The target was a TonB C-terminal domain-containing protein from unclassified Bacteroidota.

Target sequence: MSMKKLFLIFLLLSSIPVNADKKPLIEDYDEVVATAKTAIQKSIEAPEGELYLFVQENKISGRFEFELTIHEKGLVATVFVKSNEGGSIQSQNKLKDFVKNIKFDFKMPKGKSYKFSYLFNFS

Starting antibody Fv (heavy chain H: and light chain L:, each numbered sequentially; target residues carry no prefix): VH: QVQLQQPGAELVKPGASVKLSCKASGYTFTDYAMHWVKQRPGRGLEWIGRIRPKNGNTAYNEKFKSKATLQVDKPSSTAYMQLSSLTSEDSAVYYCARGLSKKYTAMAYWGQGTTLTVSS VL: QAVVTQESALTTSPGETVTLTCRSSTGAVTNGHSVNWVQEKPDHLFTGLIGGENKRVPGVPARFSGSLIGDKAALTITGGQTEDEAIYFCALLLALVRVFGGGTKLTVL

The two are predicted to dock like this:
């Protein structure tokens, strides 16, 4: 299955606002972080994870620590590169763009913004 | 001092429903998550779910979604768990536990538990 | 479904240091799992020990500490005491769901 076809399917599911009142409201920092990291880990998992396929298609390699800021609608507001070990700048920028466009399937209280770090290991 | 008061025991018949209570004192009830946990002998602990008293927001273990309903009564600072369609598998000790802080929901302060016996 | 695994039993002596571990079937345990350590004493007396990124619950003795060691969460009791004889559970936050380990019975001889 092509990366673009898989990406489109994921985008459609994650961008569909149907039953928005059924998106879980997550209020506590630890639950936001746990839920966000679980979603990222699932997307990295072979063979069908969306990030896994993106990494294969774009030949991304390296160890990247990013700090993500998530805002109230479950969108990634910012991605800050904390470290890059063994990755090209092209790999870093492609990965950063992918992560910036993640849409989490939850919402948070209005005005809340939570930060956490994630280590992307594509060695 | 944080206290969570639970009745010591409940005896109910199969097929009935029961509403277990957890009366909180010593803190601002609406500021912390309240968890419910099941313990059967030799079966360890099972997390049932948690509720945020401020707005009634819940999360459940999938195993318990058709069994348990979590509720609160803010004026009395009391959390409730209703268990429906009771069977012998529901005989257990049930605990309430308060979350650690406004940021972290770890189960920090525990009630003494209610022993539920489902018996004909 | 995720499985959280602990040693079934450990034995220590007063004054000794003992470390209990907590492993997840889903991979390495990190601060994102919001590790929770809970102590059970007779008769169904439960006390939270550790939470909030390995911090002690207020009032818990300093001999209890939480950490991440390799891919596991760890509870270390430094200078264990006879009253520390208990069952110790870890719970991991996996998304919105907390999953308990099977518990470790600690015997202090």
């Amino acid at each position: 299955m092509s990366m673009k076809k898989l990406f489109l399917i994921f985008l459609l599911l994650s961008s569909i606002p149907v039953n928005a009142d059924k998106k879980p409201l997550i209020e506590d920092y630890d639950e936001v972080v746990a839920t966000a990291k679980t979603a990222i880990q699932k997307s990295i998992e072979a063979p069908e994870g969306e990030l896994y396929l993106f990494v294969q298609e774009n030949k991304i390699s390296g160890r990247f620590e990013f700090e993500l800021t998530i805002h109230e609608k479950g969108l990634v507001a910012t991605v800050f590169v904390k470290s890059n070990e063994g990755g090209s700048i092209q790999s870093q920028n492609k990965l950063k763009d992918f992560v910036k466009n993640i849409k989490f399937d939850f919402k948070m209280p209005k005005g809340k913004s939570y930060k956490f770090s994630y280590l992307f290991n594509f060695s | 001092q944080v206290q969570l008061q639970q009745p010591g025991a409940e005896l109910v018949k199969p097929g009935a429903s029961v509403k277990l209570s957890c009366k909180a004192s010593g803190y601002t009830f609406t500021d912390y998550a309240m968890h419910w946990v099941k313990q059967r002998p030799g079966r360890g602990l099972e997390w049932i779910g948690r509720i945020r008293p401020k707005n009634g927001n819940t999360a459940y273990n999938e195993k318990f979604k058709s069994k348990a309903t979590l509720q609160v009564d803010k004026p009395s600072s009391t959390a409730y768990m209703q268990l429906s369609s009771l069977t012998s598998e529901d005989s257990a000790v049930y605990y309430c536990a308060r979350g650690l802080s406004k940021k972290y929901t770890a189960m920090a302060y525990w009630g003494q538990g209610t022993t539920l016996t489902v018996s004909s | 479904q995720a499985v959280v695994t602990q040693e079934s039993a450990l034995t220590t002596s007063p004054g000794e240091t003992v470390t209990l571990t907590c492993r997840s079937s889903t991979g390495a345990v990190t601060n994102g799992h919001s590790v929770n350590w809970v102590q059970e004493k007779p008769d169904h007396l439960f006390t939270g020990l550790i939470g909030g990124e390995n911090k002690r619950v207020p009032g818990v003795p300093a001999r209890f500490s939480g950490s991440l060691i390799g891919d596991k969460a760890a509870l270390t009791i430094t200078g264990g005491q006879t009253e520390d004889e208990a069952i110790y559970f870890c719970a991991l936050l996996l998304a919105l769901v907390r999953v308990f380990g099977g518990g470790t019975k600690l015997t202090v001889l």

Every structure and outcome here was computed by a prediction model, and none was measured in an assay.

## Candidate 1

We begin with H:Y104F, in CDR-H3, where the tyrosine lay against the target's Tyr29 and Asp30. Carrying this swap, the binder was predicted to attach about as firmly as before, so the parent sequence, our running best, stayed. Phenylalanine kept both contacts, suggesting that the hydroxyl was dispensable.

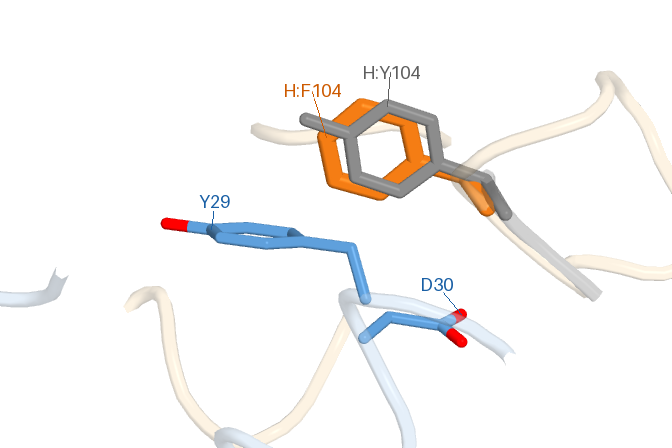
H:Y104F beside Tyr29 and Asp30, with the old side chain gray, the new one orange and target residues blue. Here and below, any dashes link polar atoms that lie close in one sampled model; the text follows the consensus of the predictions, so the two can differ.

## Candidate 2

Next came H:A33K in CDR-H1 and L:E53M in CDR-L2. The alanine had no steady target contact, and the glutamate only grazed Tyr29. Set against the parent sequence, the pair was predicted to underperform, and it was dropped.

H:Lys33 formed a salt bridge with Asp28, while L:Met53 held nothing steadily. But H:Lys103 and H:Tyr104 each lost a contact with Tyr29, and H:Asn57 lost its hydrogen bond to Leu25's backbone. Those losses may have outweighed the new charge pair.

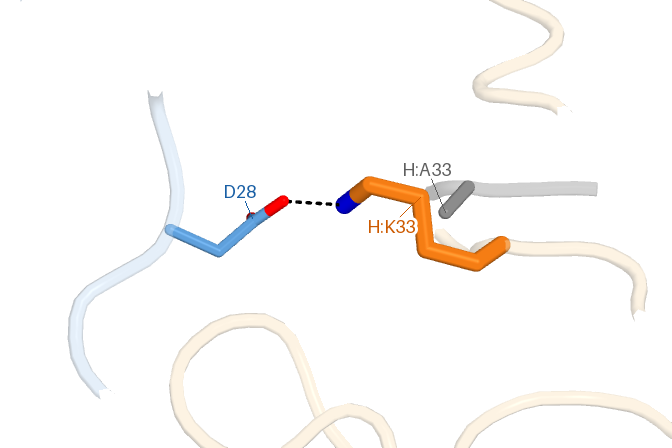
H:A33K with the target's Asp28.

## Candidate 3

H:A33S was paired with L:N31D in CDR-L1. Neither original residue touched the target steadily. Predicted affinity improved, and this candidate became the parent sequence.

H:Ser33 just brushed Asp28, while L:Asp31 formed a salt bridge with Lys37 on the target's helix. That pairing of opposite charges is the likelier explanation, although neither swap was tested alone.

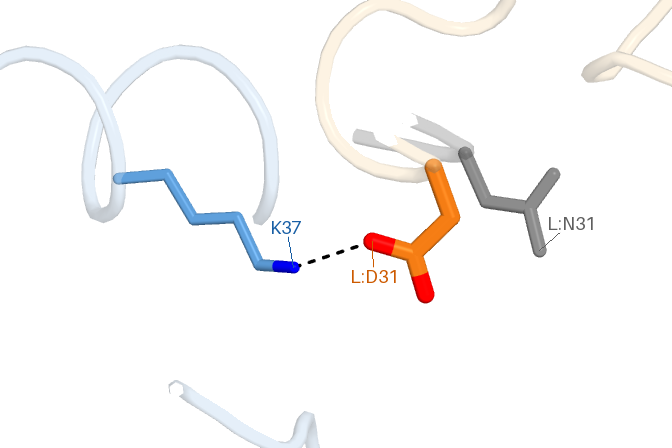
L:N31D with the target's Lys37.

## Candidate 4

H:A106N changed a CDR-H3 alanine that skimmed Asp30. Edited this way, the binder was expected to bind about as strongly, and the parent sequence stood.

The asparagine was just as peripheral. L:Arg98 moved its salt bridge from Asp30 to Glu31, and L:Ser34 stopped packing against Asp30. Trading one acidic partner for another apparently came out even.

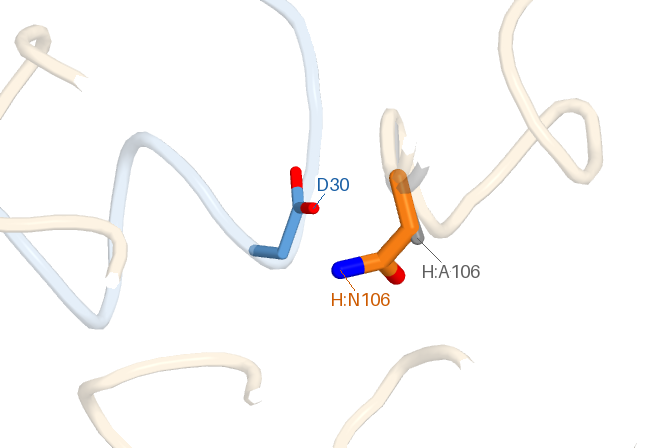
H:A106N near the target's Asp30.

## Candidate 5

This candidate combined H:R52W, H:N57K, H:K103Q and L:A95I. In CDR-H2, H:Arg52 had salt bridges to Glu27 and Asp28, and H:Asn57 hydrogen-bonded to Glu27 and Leu25's backbone. H:Lys103 packed against Tyr29 and made backbone-to-backbone hydrogen bonds with Tyr29 and Asp30. L:Ala95, in CDR-L3, rested against Thr35 and Thr38. The model expected binding to fall sharply, and nothing was kept.

H:Trp52 still contacted Glu27, but a neutral ring cannot form salt bridges, and H:Lys57 had no steady partner. H:Gln103 preserved the lysine's contacts, while L:Ile95 kept the packing but lost a backbone hydrogen bond to Thr38. Suspicion therefore falls mainly on the CDR-H2 swaps.

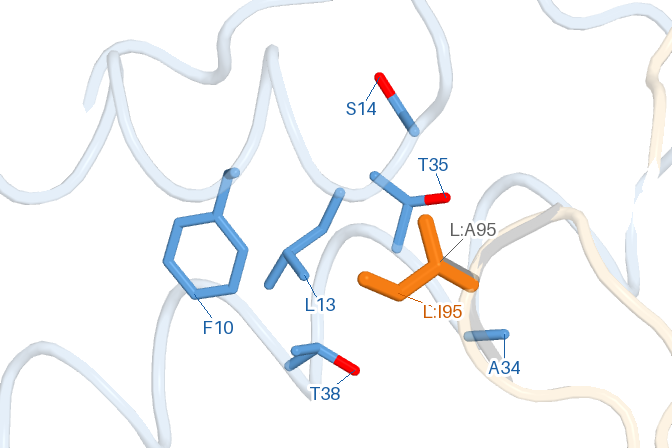
L:A95I, with the old binder laid onto the new pose, among Phe10, Leu13, Ser14, Ala34, Thr35 and Thr38.

## Candidate 6

H:N57H and L:L96H replaced the asparagine bonded to Leu25 and Glu27 and a CDR-L3 leucine nestled against Ile26 and Glu31. With these swaps, the binder was predicted to attach far less firmly, so the parent sequence remained.

H:His57 still bonded to Glu27 but merely packed against Leu25. L:His96 lost Ile26 and only grazed Glu31 and Thr35, while H:Thr105 lost Glu31 and L:Ala95 stopped packing on Thr38. A polar ring probably substituted poorly for leucine, though either swap could have contributed.

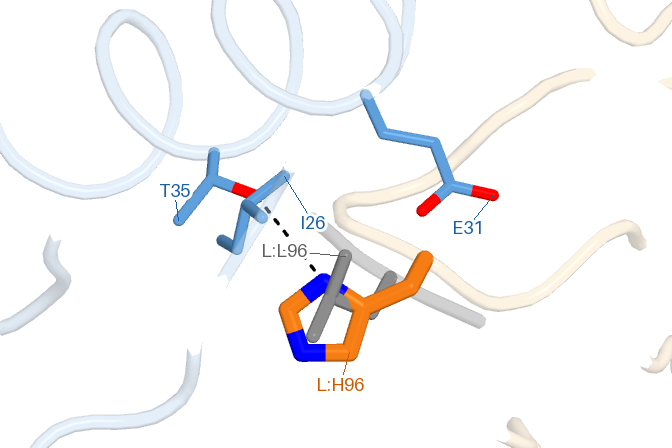
L:L96H with Ile26, Glu31 and Thr35.

## Candidate 7

Then came H:N55R and H:T105D. H:Asn55 hydrogen-bonded to Glu27, while H:Thr105 sat among Asp28, Asp30 and Glu31, hydrogen-bonding to Asp30. The pair was predicted to underperform the parent sequence by a wide margin and was discarded.

The model could not place this binder with confidence, leaving no contacts to read. An aspartate among three acidic residues would plausibly be repelled, but the arginine's role was unresolved.

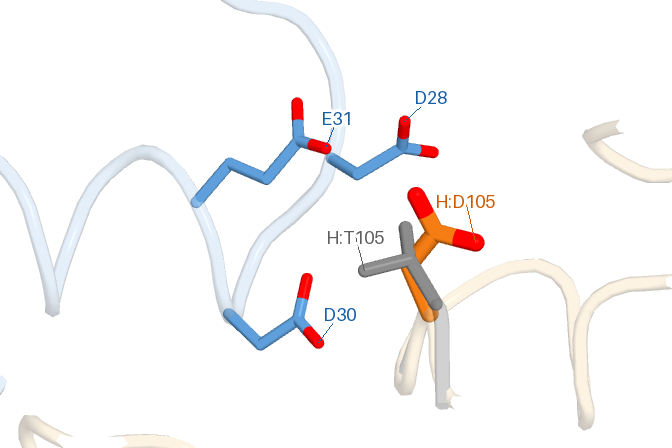
H:T105D, laid onto the earlier design's pose, with Asp28, Asp30 and Glu31.

## Candidate 8

L:D31S and L:G32R altered neighbors in CDR-L1. The aspartate paired with Lys37, and the glycine lightly touched Val33, Ala34 and Lys37. Predicted affinity was greatly diminished, and the parent sequence was unchanged.

L:Ser31 only brushed Lys37, L:Arg32 pressed against it, and L:Ala95 again stopped packing on Thr38. Removing a negative charge and adding a positive one beside a lysine probably turned attraction into repulsion.

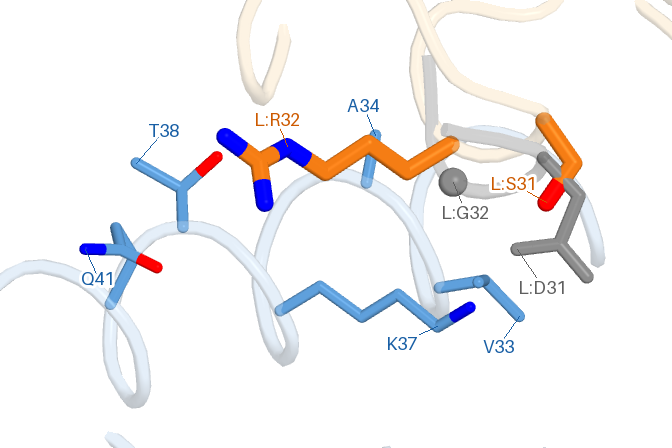
L:G32R and L:D31S with Val33, Ala34, Lys37, Thr38 and Gln41.

## Candidate 9

H:Y104I and L:D31M replaced the ring lying against Tyr29 and Asp30 and the aspartate paired with Lys37. So edited, the binder was expected to bind less strongly, and neither swap was carried forward.

H:Ile104 reached Asp30 but not Tyr29, and L:Met31 had no steady contact. Both the aromatic packing and the salt bridge were gone, and either loss could explain the decline.

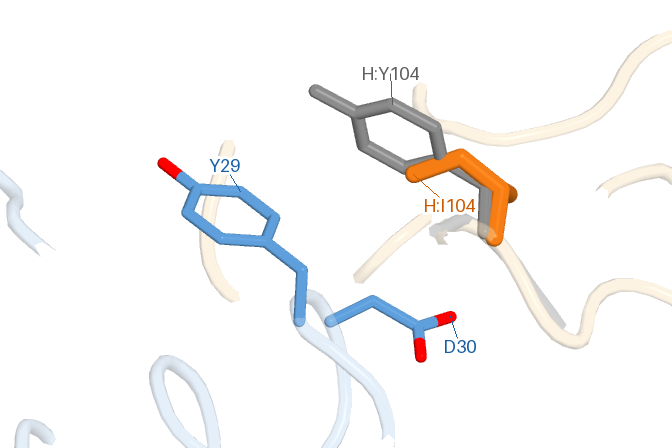
H:Y104I with Tyr29 and Asp30.

## Candidate 10

H:N57T came with L:S34K. The asparagine bonded to Leu25 and Glu27, and the CDR-L1 serine sat against Asp30, hydrogen-bonded to it. The model expected binding to fall steeply, so the parent sequence stayed.

No reliable pose emerged. Lysine might seem a natural partner for Asp30, but it may have been too long for a serine's space, and threonine may not have matched the asparagine's reach.

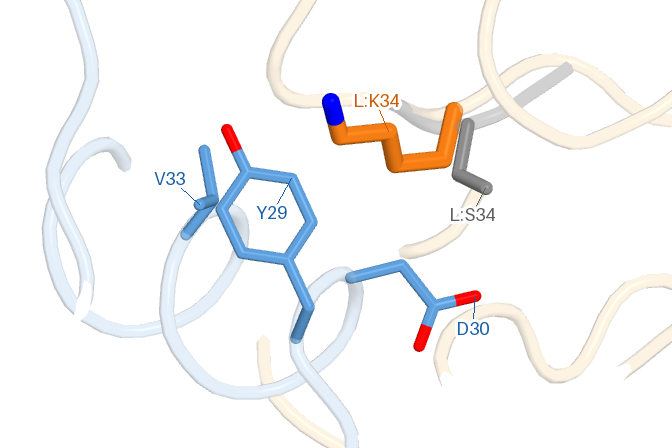
L:S34K with Tyr29, Asp30 and Val33.

## Candidate 11

H:K102N changed a CDR-H3 lysine that made only glancing contact with Asp28. Carrying it, the binder was predicted to attach more firmly, and this became the parent sequence.

The asparagine touched Asp28 just as lightly, so the contacts did not explain the gain.

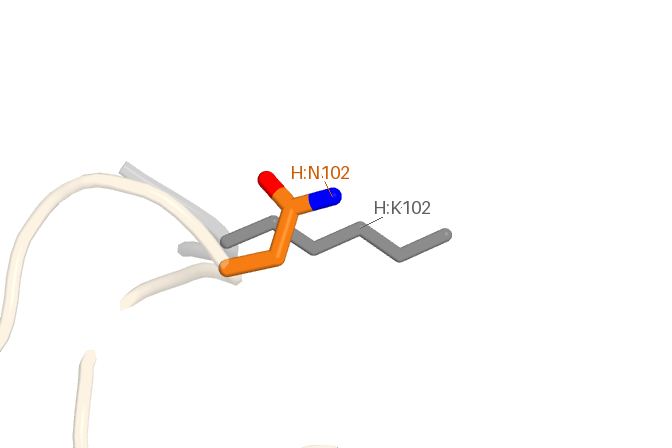
H:K102N, with no target residue close enough to be drawn.

## Candidate 12

L:A95V enlarged the alanine resting against Thr35 and Thr38. In the prediction it roughly matched the parent sequence, and it was not adopted here.

Valine packed against the same two threonines. The helix surface seemed to accommodate the extra methyl groups without rewarding them.

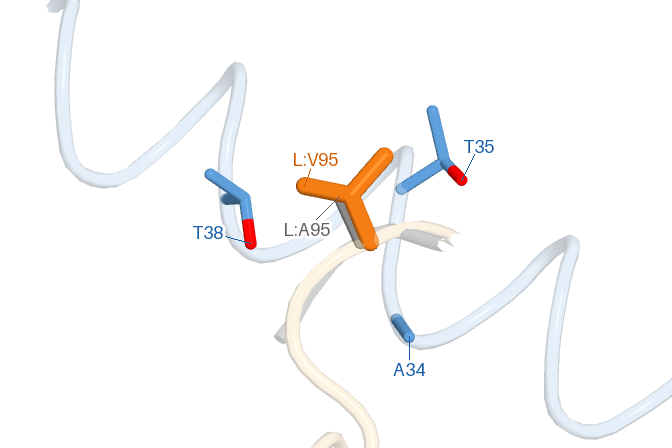
L:A95V with Ala34, Thr35 and Thr38.

## Candidate 13

Here H:Y104F, H:A106N and L:A95V returned, joined by L:L94Y. H:Tyr104 lay against Tyr29 and Asp30, and L:Ala95 against Thr35 and Thr38, while H:Ala106 and L:Leu94 grazed Asp30 and Thr38, respectively. Predicted affinity improved, and all four entered the parent sequence.

The returning swaps preserved their positions' contacts, and L:Tyr94 made no steady one. L:Arg98 again switched from Asp30 to Glu31, and H:Thr105 lost Glu31. Three swaps had been neutral singly, but L:L94Y was never isolated, so it or the combination could have been responsible. The contacts offered no clear answer.

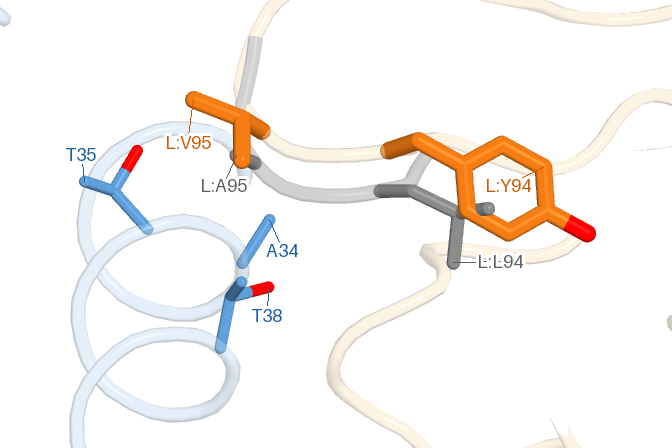
L:A95V and L:L94Y with Ala34, Thr35 and Thr38.

## Candidate 14

L:L96S changed only the leucine packed against Ile26 and Glu31. With this swap, the binder was expected to bind less strongly, and the leucine stayed.

Serine lost Ile26 and scarcely reached Glu31, while L:Arg98 swung back to Asp30. Like histidine earlier, this polar residue left Ile26 without its partner, suggesting that the position needed a substantial hydrophobic side chain.

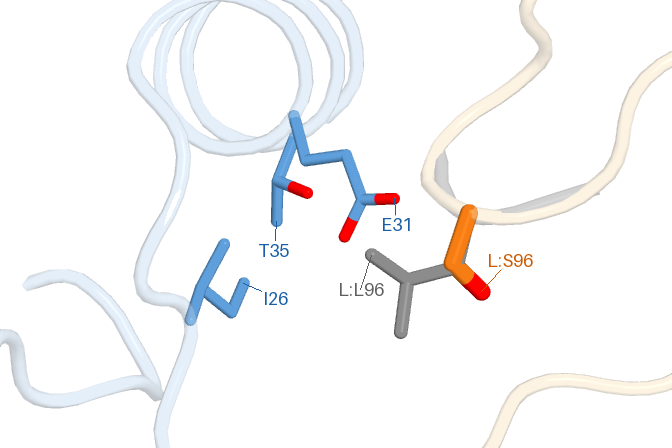
L:L96S with Ile26, Glu31 and Thr35.

## Candidate 15

This set comprised H:S33N, H:F104P, L:S34R and L:L96T. H:Ser33 brushed Asp28, H:Phe104 covered Tyr29 and Asp30, L:Ser34 bonded to Asp30, and L:Leu96 met Ile26 and Glu31. The model expected binding to drop sharply, and the set was rejected.

The predicted complex was too uncertain to inspect. Proline removed the aromatic ring and may have distorted CDR-H3, arginine may have crowded Asp30, and threonine offered less hydrophobic surface. Blame could not be assigned to any one swap.

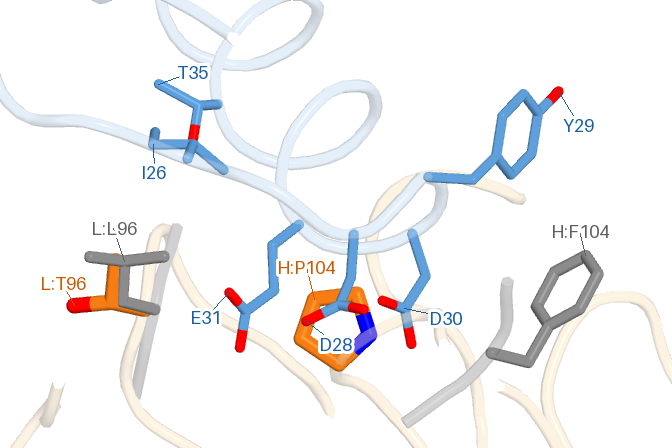
L:L96T and H:F104P, laid onto the earlier design's pose, with Ile26, Asp28, Tyr29, Asp30, Glu31 and Thr35.

## Candidate 16

H:N57F and L:S34E replaced the asparagine hydrogen-bonded to Leu25 and Glu27 and the serine bonded to Asp30. Carrying both, the binder was predicted to attach much less firmly, and the parent sequence stood.

Again there was no trustworthy pose. Phenylalanine's ring cannot make the asparagine's hydrogen bonds, and glutamate would probably repel Asp30. Since large residues of either charge had appeared at L:34 in low-ranking candidates, size may also have mattered, though always alongside other swaps.

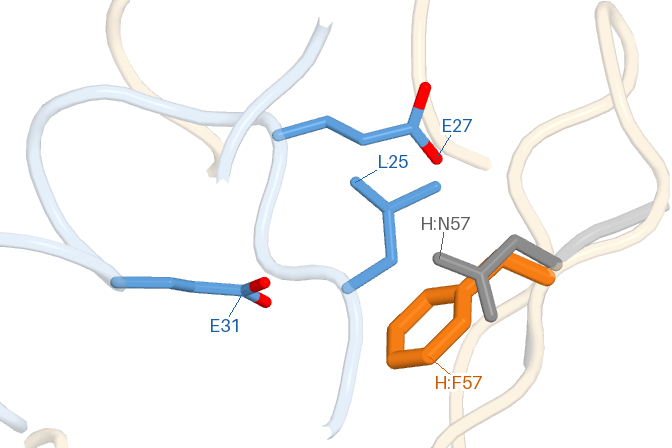
H:N57F, laid onto the earlier design's pose, with Leu25, Glu27 and Glu31.

## What the predictions favored

The best design was candidate 13, carrying H:A33S, H:K102N, H:Y104F, H:A106N, L:N31D, L:L94Y and L:A95V. It was predicted to bind far better than the starting antibody, with a confidently modelled interface.

Its sequence: VH: QVQLQQPGAELVKPGASVKLSCKASGYTFTDYSMHWVKQRPGRGLEWIGRIRPKNGNTAYNEKFKSKATLQVDKPSSTAYMQLSSLTSEDSAVYYCARGLSNKFTNMAYWGQGTTLTVSS VL: QAVVTQESALTTSPGETVTLTCRSSTGAVTDGHSVNWVQEKPDHLFTGLIGGENKRVPGVPARFSGSLIGDKAALTITGGQTEDEAIYFCALLYVLVRVFGGGTKLTVL

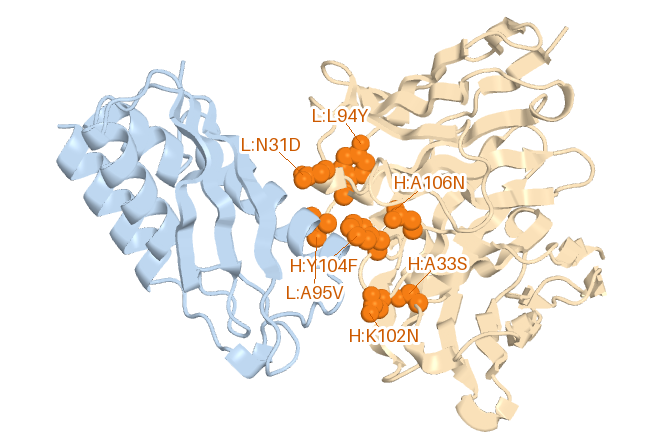
The whole final complex, with the target pale blue, the binder pale orange and the changed side chains as orange spheres.

This target presented an acidic loop running into a helix, from Leu25 to Thr38. The predictions favored arginines facing its acids: H:Arg52 for Glu27 and Asp28, and H:Arg50 and L:Arg98 for Glu31. Compact hydrogen-bonding residues completed the network, with H:Asn55 and H:Asn57 at Glu27, and H:Thr105 and L:Ser34 at Asp30. H:Lys103 gripped Tyr29 and Asp30 through its backbone. Farther along the helix, Lys37 favored a negative partner, L:Asp31.

For packing, the predictions favored tyrosine or phenylalanine at H:104 against Tyr29, leucine at L:96 against Ile26, and alanine or valine at L:95, with L:Leu93 resting along the helix. At the edge, H:102 did better as asparagine than lysine.

They disfavored a polar residue at L:96. On the less certain evidence of combined swaps, they also argued against replacing H:Arg52 or H:Asn57, putting acids beside Asp30 or a positive charge beside Lys37, and enlarging L:Ser34.